Interviewer: A phenylalanine on one of the target's helices offers an aromatic surface among charged neighbours. The target is a class I SAM-dependent methyltransferase from a Clostridia bacterium: MEFYTALGKYYDQVFPLGEAQLAFLTKYLDKPGPVADLACGTGTYARALGERGYAVAALDLDGEMVRQAKEKTKGLPVTVFRADMREAAFLLREKGPFAGAFCIGNSIVHLSSLEEIAALCQDVAGLLKPGGVFIVQTVNYDWVLAERVAQLPPIITEEVRFVRKYIYEKPGDPIEFRGELTYSAGEGSKTLVNSVQLLPLLSGELQEALAGAGFKEISLYGNFQEAPHSIKTPATVALARK

The starting minibinder is: QNSAYKLSRDEREQVFAFTQKLKKKKKKKAGKEFTDDDQQKVYDLYRQFLEEFRKNGGKSFPSLLEEVAAALQ

The predicted pose of the binder on its target:
């Protein structure tokens, strides 16, 4: 609770607009859309796309994220809903059919099971025009598990330090993802800790979910600059075409 | 049904079709457009009724749709 309030305050410092991410999105998302931003956070990409002539339908489950995203996108052709992405088919059908949809920032691994991921892929496929694309980015859990990665590189800004750790309890168990946010508070610094269980979604499992939903051309990249995907790449970027 | 915090595909299609009817009725009767705020309200009510449905096997599916229609008036 307190952790997410503090993270929300510094969110755009911690997760700023990525130039490579935006370039990848504009390369593959047909203008003027519409496009769907699933788990949009504070609306960083929804705003950037709206400014560039896309119609955007965005959703996030978190009320504070939605509040910030609505403010950030005011006056743009962007609609922001407070909604669970598992219900995207119900909510977004009125805004479609979509030229593309994206779920980046490792958000899809917060779903509870491979069944839920498969269902999301099916729902997205139903929202897209023929030839539309679904773009998904996760941390590469092939790499995390193979290298037993303990920590991602710290994010250090002028006001905050954000450390993300992976805790391995037992083989086969969900991985604990621990976030540590440190910022100045009054006369000193304050550190808040939050942990969640993540589905360690393997690249092959993501590819299977996309293929099972009827996507016909599925490319996996190691980053948003289209590097080849491998067990060594820290990210998995999937581009799936209907 | 209890593992389904999810409507079936057929039920989701019925909810979507019903939403389209509400959109047409609102525009026809009052000359008012169905806004993004209206769509958010429909989603919020749908989520609320899903939660109620999960808790106690509550309202039948047709009753759920009628309550959504009433709330949008």
């Amino acid at each position: 609770m307190e952790f997410y309030t503090a993270l929300g305050k510094y969110y755009d410092q911690v997760f700023p607009l990525g130039e490579a991410q935006l370039a990848f999105l504009t390369k593959y998302l047909d203008k003027p859309g519409p496009v769907a931003d699933l788990a949009c956070g504070t609306g960083t990409y929804a705003r950037a796309l709206g400014e560039r002539g896309y119609a955007v339908a965005a959703l996030d489950l978190d009320g504070e994220m939605v509040r910030q995203a609505k403010e950030k996108t005011k006056g743009l052709p962007v609609t922001v809903f407070r909604a669970d992405m598992r219900e995207a088919a119900f909510l977004l059908r009125e805004k479609g059919p979509f030229a593309g949809a994206f779920c980046i920032g490792n958000s899809i691994v917060h779903l509870s099971s491979l069944e839920e991921i498969a269902a999301l892929c099916q729902d997205v496929a139903g929202l897209l025009k023929p030839g539309g694309v679904f773009i998904v980015q996760t941390v590469n859990y092939d790499w995390v598990l193979a290298e037993r990665v303990a920590q991602l590189p710290p994010i250090i800004t002028e006001e905050v330090r954000f450390v993300r750790k992976y805790i391995y309890e037992k083989p086969g168990d969900p991985i604990e993802f621990r976030g540590e946010l440190t910022y100045s508070a009054g006369e000193g610094s304050k550190t808040l800790v939050n942990s969640v269980q993540l589905l360690p979604l393997l690249s092959g499992e993501l590819q299977e979910a996309l293929a099972g939903a009827g996507f016909k051309e599925i490319s996996l990249y190691g980053n948003f600059q289209e590097a080849p995907h491998s067990i060594k790449t820290p990210a998995t970027v999937a581009l799936a075409r209907k | 049904q209890n593992s389904a915090y999810k409507l079936s595909r057929d039920e989701r299609e019925q909810v979507f079709a019903f939403t389209q009817k509400l959109k047409k009725k609102k525009k026809k009767k009052a000359g008012k457009e169905f806004t993004d705020d209206d769509q958010q309200k429909v989603y919020d009510l749908y989520r609320q009724f899903l939660e109620e449905f999960r808790k106690n096997g509550g309202k039948s599916f047709p009753s759920l749709l009628e309550e959504v229609a009433a709330a949008l008036q």

How do they meet?

Designer: That phenylalanine is the target's F90, and the binder approaches with two helices. The first reaches F90, R93, E94 and D123, while the second spans T79 to D84 and also meets E87, F90, L91 and K95. All structures and binding effects here come from computation, not measurement.

Interviewer: Is binding enhanced by the binder changes E13Q+T19S+D44S?

Designer: No, it is predicted to be greatly diminished, with no reliable placement. Glutamine cannot keep E13's salt bridge to the target's R93, a possible cause, though T19 and D44, which have little target contact, change too.

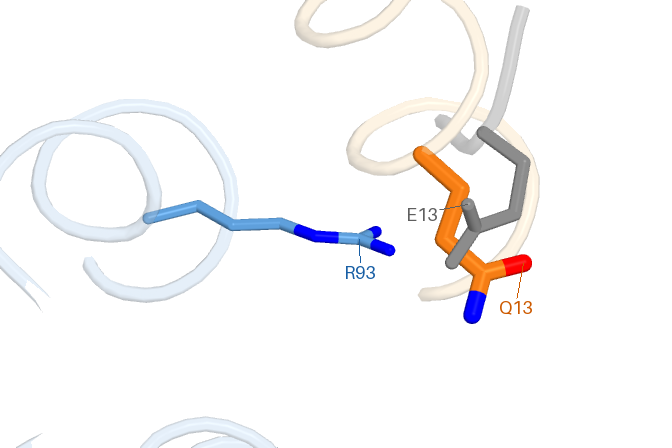
E13Q overlaid on the parent's pose near R93, with the old side chain gray, the new orange and target residues blue. In every panel, a dashed line is a polar contact in that particular model; the discussion ignores those that don't recur across predictions.

Interviewer: Could R12E+Q20V+Y43F cost the binder some grip?

Designer: Yes, the predicted grip loosens drastically and the pose becomes uncertain. R12's charge is reversed beside the target's D123, valine cannot repeat Q20's hydrogen bond to E94, and Y43 loses the hydroxyl that probably bonds to D84's backbone. Any could matter.

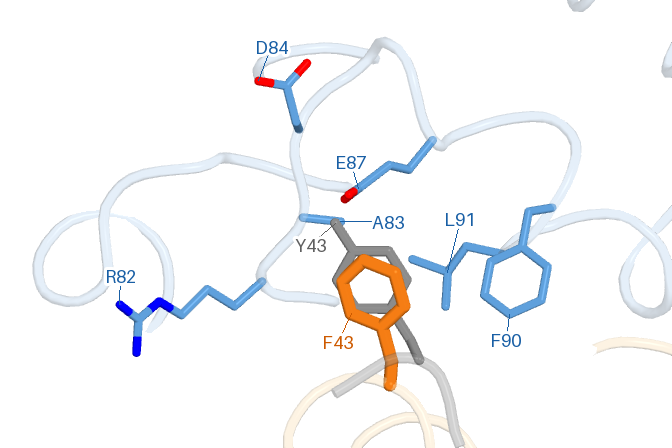
Y43F amid the target's A83, D84, E87, F90 and L91.

Interviewer: Is R9F likely to be harmful?

Designer: No, it is likely neutral. Neither side chain holds a lasting target contact from this first-helix position.

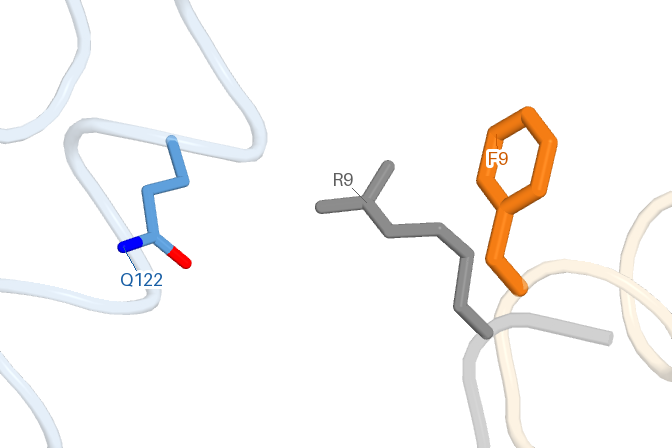
R9F near the target's Q122.

Interviewer: What is the expected outcome of Y46W+R47W?

Designer: Likely comparable to the parent sequence. Contact with the target's E87 passes from position 46 to 47, and the binder's K6 gains a backbone hydrogen bond to E87, so gains may offset the loss.

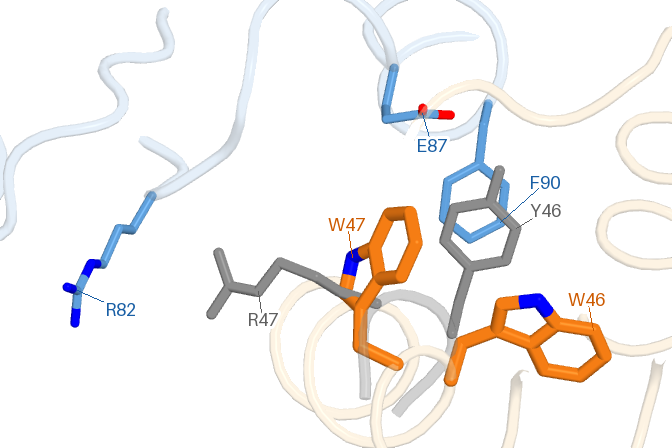
Y46W+R47W with the target's R82, E87 and F90.

Interviewer: Is D36E+Y46M a stronger binder?

Designer: No, it is predicted weaker, without a dependable pose. In the parent, D36 hydrogen-bonds to the target's T79 and pairs with K95, while Y46 rests against E87. The longer acid or the missing ring could be responsible.

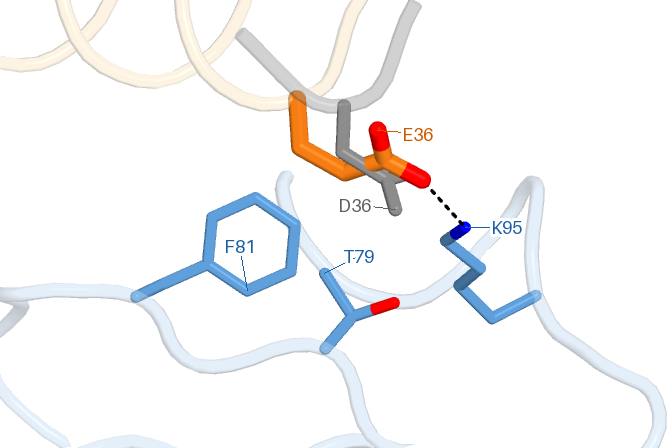
D36E with the target's T79, F81 and K95.

Interviewer: Does Q39L enhance binding?

Designer: Yes, predicted binding is enhanced, and this becomes the parent sequence. On the second helix, Q39 touches the target's F81 and hydrogen-bonds to L91's backbone. Leucine gives up that bond but nestles against F81, L91 and E94, suggesting this largely greasy patch prefers a nonpolar partner.

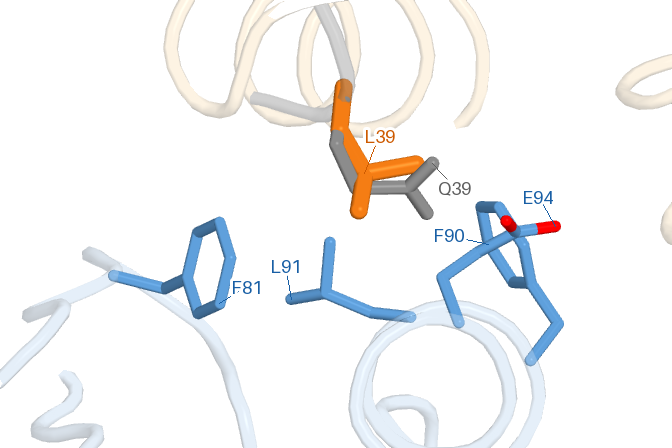
Q39L among the target's F81, F90, L91 and E94.

Interviewer: Could R9K+R47N loosen the grip?

Designer: No, the modelled grip tightens, and both changes carry forward. R47, which in this parent touches the target's E87, gives way to an asparagine with no stable contact, and K9 has none either. The binder's T19 now meets F90, so the benefit may be indirect.

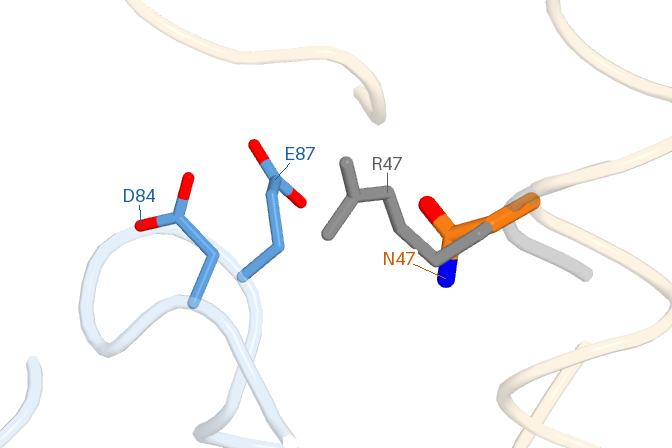
R47N near the target's D84 and E87.

Interviewer: Is F53Q likely to hurt?

Designer: Yes, it is likely harmful. Neither residue engages the target, but the binder's Y46 loses a contact with F90. Perhaps F53 supports the second helix's positioning.

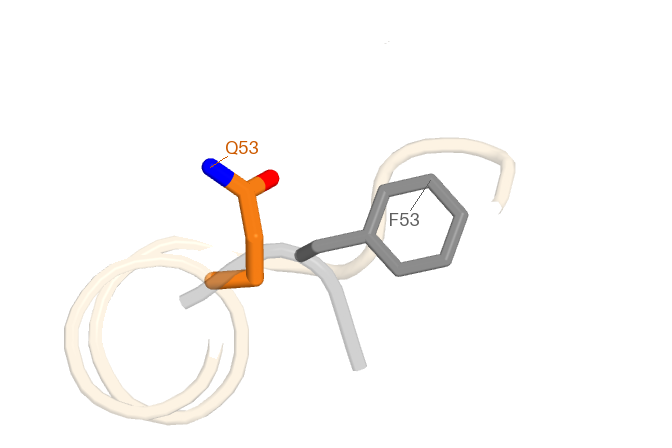
F53Q, with no target residue close enough to show.

Interviewer: What do you expect from A30E?

Designer: Binding is likely impaired relative to the parent sequence. This first-helix position stays off the target either way, so the contacts offer no explanation.

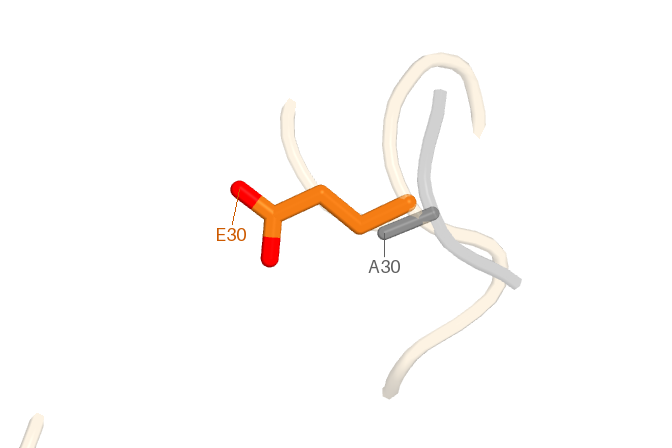
A30E, with no target residue in range.

Interviewer: Does Y5L+L7R+K23R bind more strongly?

Designer: No, it is predicted far weaker. In the binder's opening loop, Y5 lies against the target's R86 and E87, whereas leucine only grazes A119, and R7 loses L7's faint touch on E87. R23 preserves the E94 salt bridge, while T19 moves from F90 to E94. Lost loop anchoring is a plausible cause.

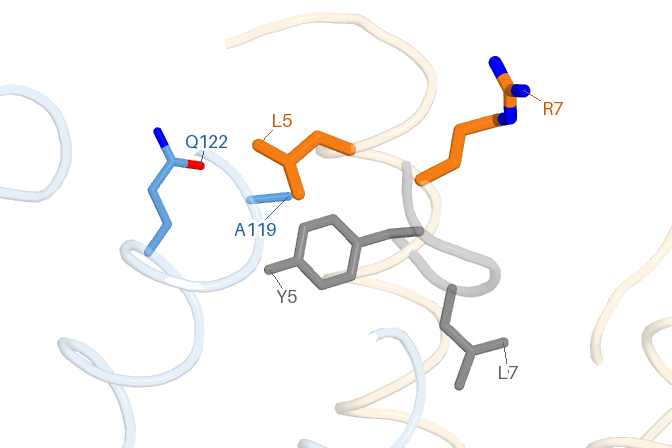
Y5L+L7R near the target's A119 and Q122, with the old binder overlaid on the new pose.

Interviewer: Is binding enhanced by L22N?

Designer: No, the prediction is diminished binding. Position 22 has no persistent target contact, yet the binder's T19 loses F90. Asparagine is a poor helix former and may unsettle the first helix.

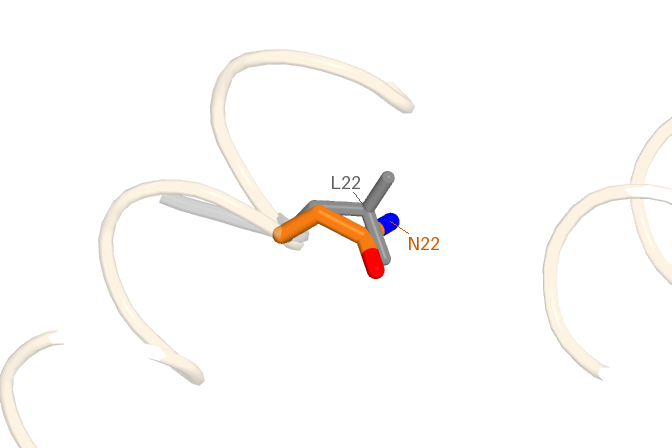
L22N, with no target residue nearby.

Interviewer: Could D36L+L39E+Y43W cost some grip?

Designer: Yes, the predicted grip loosens sharply, leaving no trustworthy pose. The variant removes the acid paired with the target's K95, puts a charge against F81 and L91, and enlarges the ring beside A83 while dropping its hydroxyl. Their effects cannot be separated.

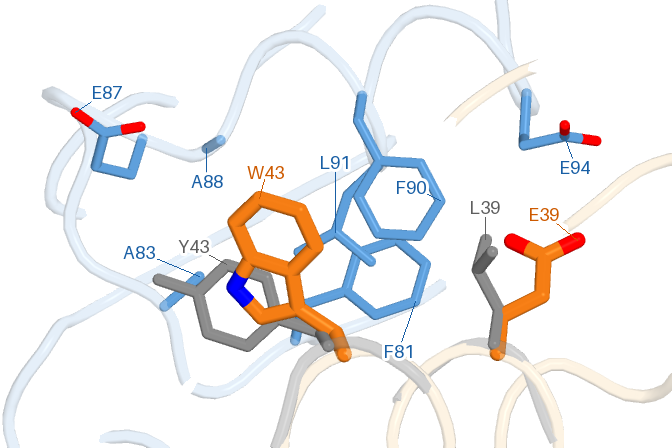
L39E+Y43W overlaid on the parent's pose, with the target's F81, A83, E87, F90, L91 and E94.

Interviewer: Is Y5N+R12L+Q40R likely to be harmful?

Designer: Yes, likely very harmful, and the placement is unresolved. In the parent, R12 pairs with the target's E87 and D123 and hydrogen-bonds to R86's backbone, which a leucine side chain cannot do. Y5's ring also goes, and Q40, which bonds to R82's backbone, becomes a positive charge beside that arginine.

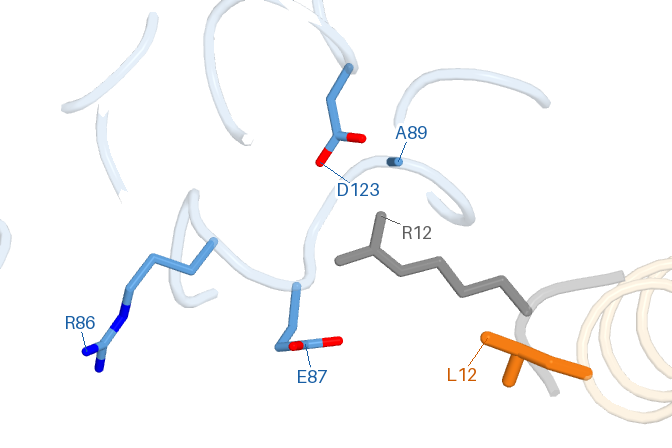
R12L overlaid on the parent's pose, with the target's R86, E87, A89 and D123.

Interviewer: What is the outlook for K6G+E13I+Y46F?

Designer: Likely impaired binding compared with the parent sequence. K6's backbone hydrogen bond to the target's E87 fades to a glancing contact, I13 loses the R93 salt bridge, and F46 no longer holds F90. Each may contribute.

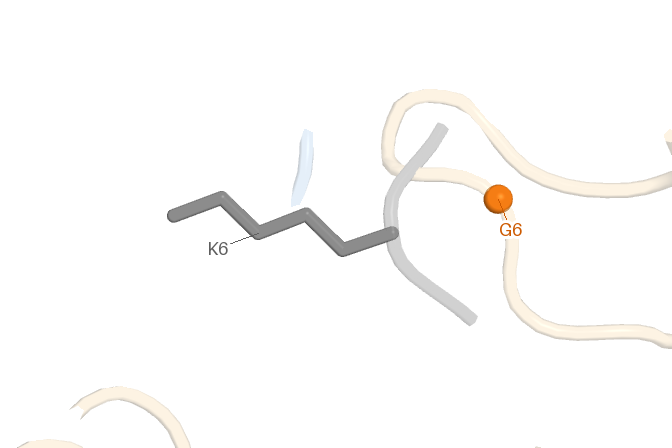
K6G, with the old binder overlaid on the new pose and no target residue in range.

Interviewer: Is K6P+N47R a stronger binder?

Designer: No, it is computed to be weaker. R47 gains a salt bridge to the target's D84 and touches E87, but P6 loses the backbone bond to E87 and merely brushes E116, and T19 leaves F90. The new bridge apparently does not compensate.

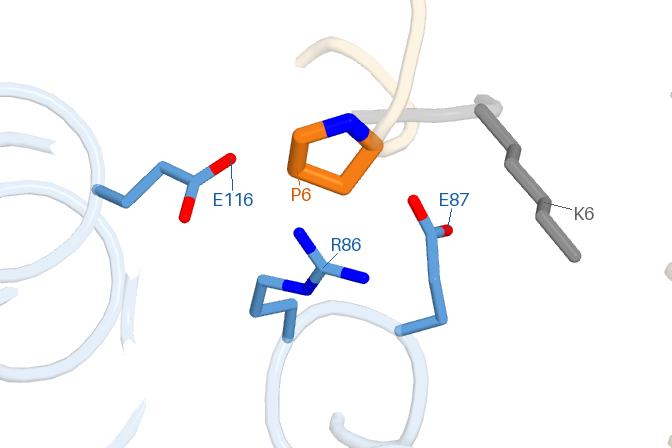
K6P with the target's R86, E87 and E116.

Interviewer: Does F16Y+D36E enhance binding?

Designer: No, predicted binding is greatly diminished. Y16 keeps F16's contact with the target's R93 but loses E94. E36 still pairs with K95 and touches T79, but loses the T79 hydrogen bond and the F81 contact. Both variants containing D36E fare worse, hinting that the shorter acid fits better, though neither isolates it.

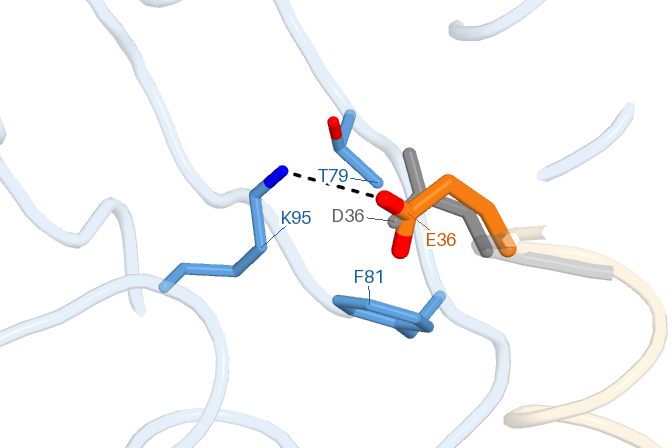
D36E beside the target's T79, F81 and K95.

Interviewer: Could Q20L weaken the grip?

Designer: No, the predicted grip tightens, giving a new parent sequence. Leucine trades Q20's hydrogen bond to the target's E94 for packing against it, and the binder shifts. K9 and E13 now reach F90, and K9 takes over the D123 salt bridge from R12, while V15 leaves F90 and F16 leaves R93. The gain may come from that reseating.

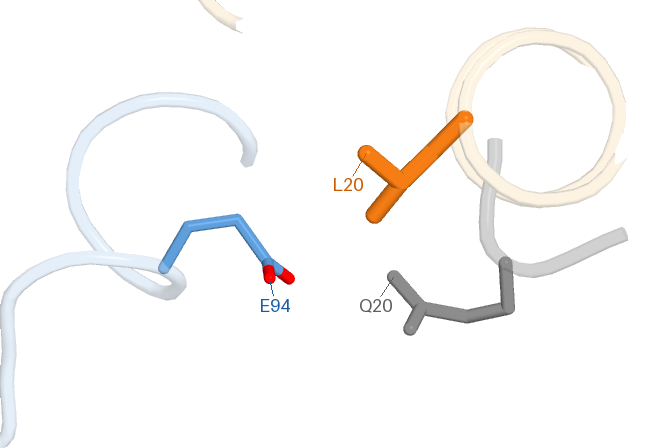
Q20L beside the target's E94, with the old binder overlaid on the new pose.

Interviewer: Is F18L+T19V+K27L likely to do harm?

Designer: No, it is likely beneficial, and all three are kept. None of these first-helix positions steadily touches the target before or after. Elsewhere, K9 gains a hydrogen bond to R86's backbone, R12 meets F90 and D36 meets F81, while Y43 loses a bond to E87's backbone. The effect looks indirect, and no single change can be credited.

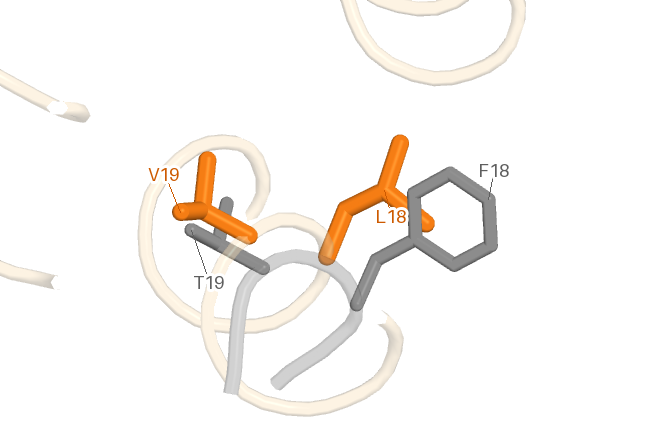
F18L+T19V, with no target residue close enough to show.

Interviewer: Which design is best overall?

Designer: The one carrying R9K+F18L+T19V+Q20L+K27L+Q39L+R47N, predicted to bind far better than the start, with a confidently modelled interface: QNSAYKLSKDEREQVFALVLKLKKKKLKKAGKEFTDDDLQKVYDLYNQFLEEFRKNGGKSFPSLLEEVAAALQ

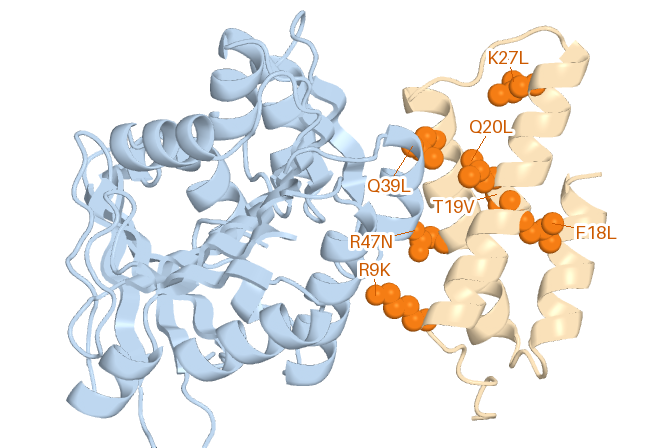
The final complex, with the target pale blue, the binder pale orange and side chains differing from the start as orange spheres.

Interviewer: What does this target want from a binder?

Designer: The predictions favor nonpolar packing edged with matched charges. Leucine at binder position 39 covers the target's F81 and L91, and leucine at 20 lies against E94; each helps as a lone change. F16 covers F90 and L91, with K9, R12, E13 and Y46 also surrounding F90.

Around that centre, the final model pairs binder K9 with target D123, R12 with E87, E13 with R93, K24 with E94, and D36 with K95 and T79. Q40 and Y43 hydrogen-bond to the backbone at R82 and D84, and both tyrosines, 43 and 46, bond to E87.

The predictions argue against removing those charges, lengthening D36, replacing Y43 or disturbing the loop at Y5 and K6, although that evidence comes from combined changes. They also disfavor the polar or charged replacements L22N, A30E and F53Q, even though these sit off the contact surface.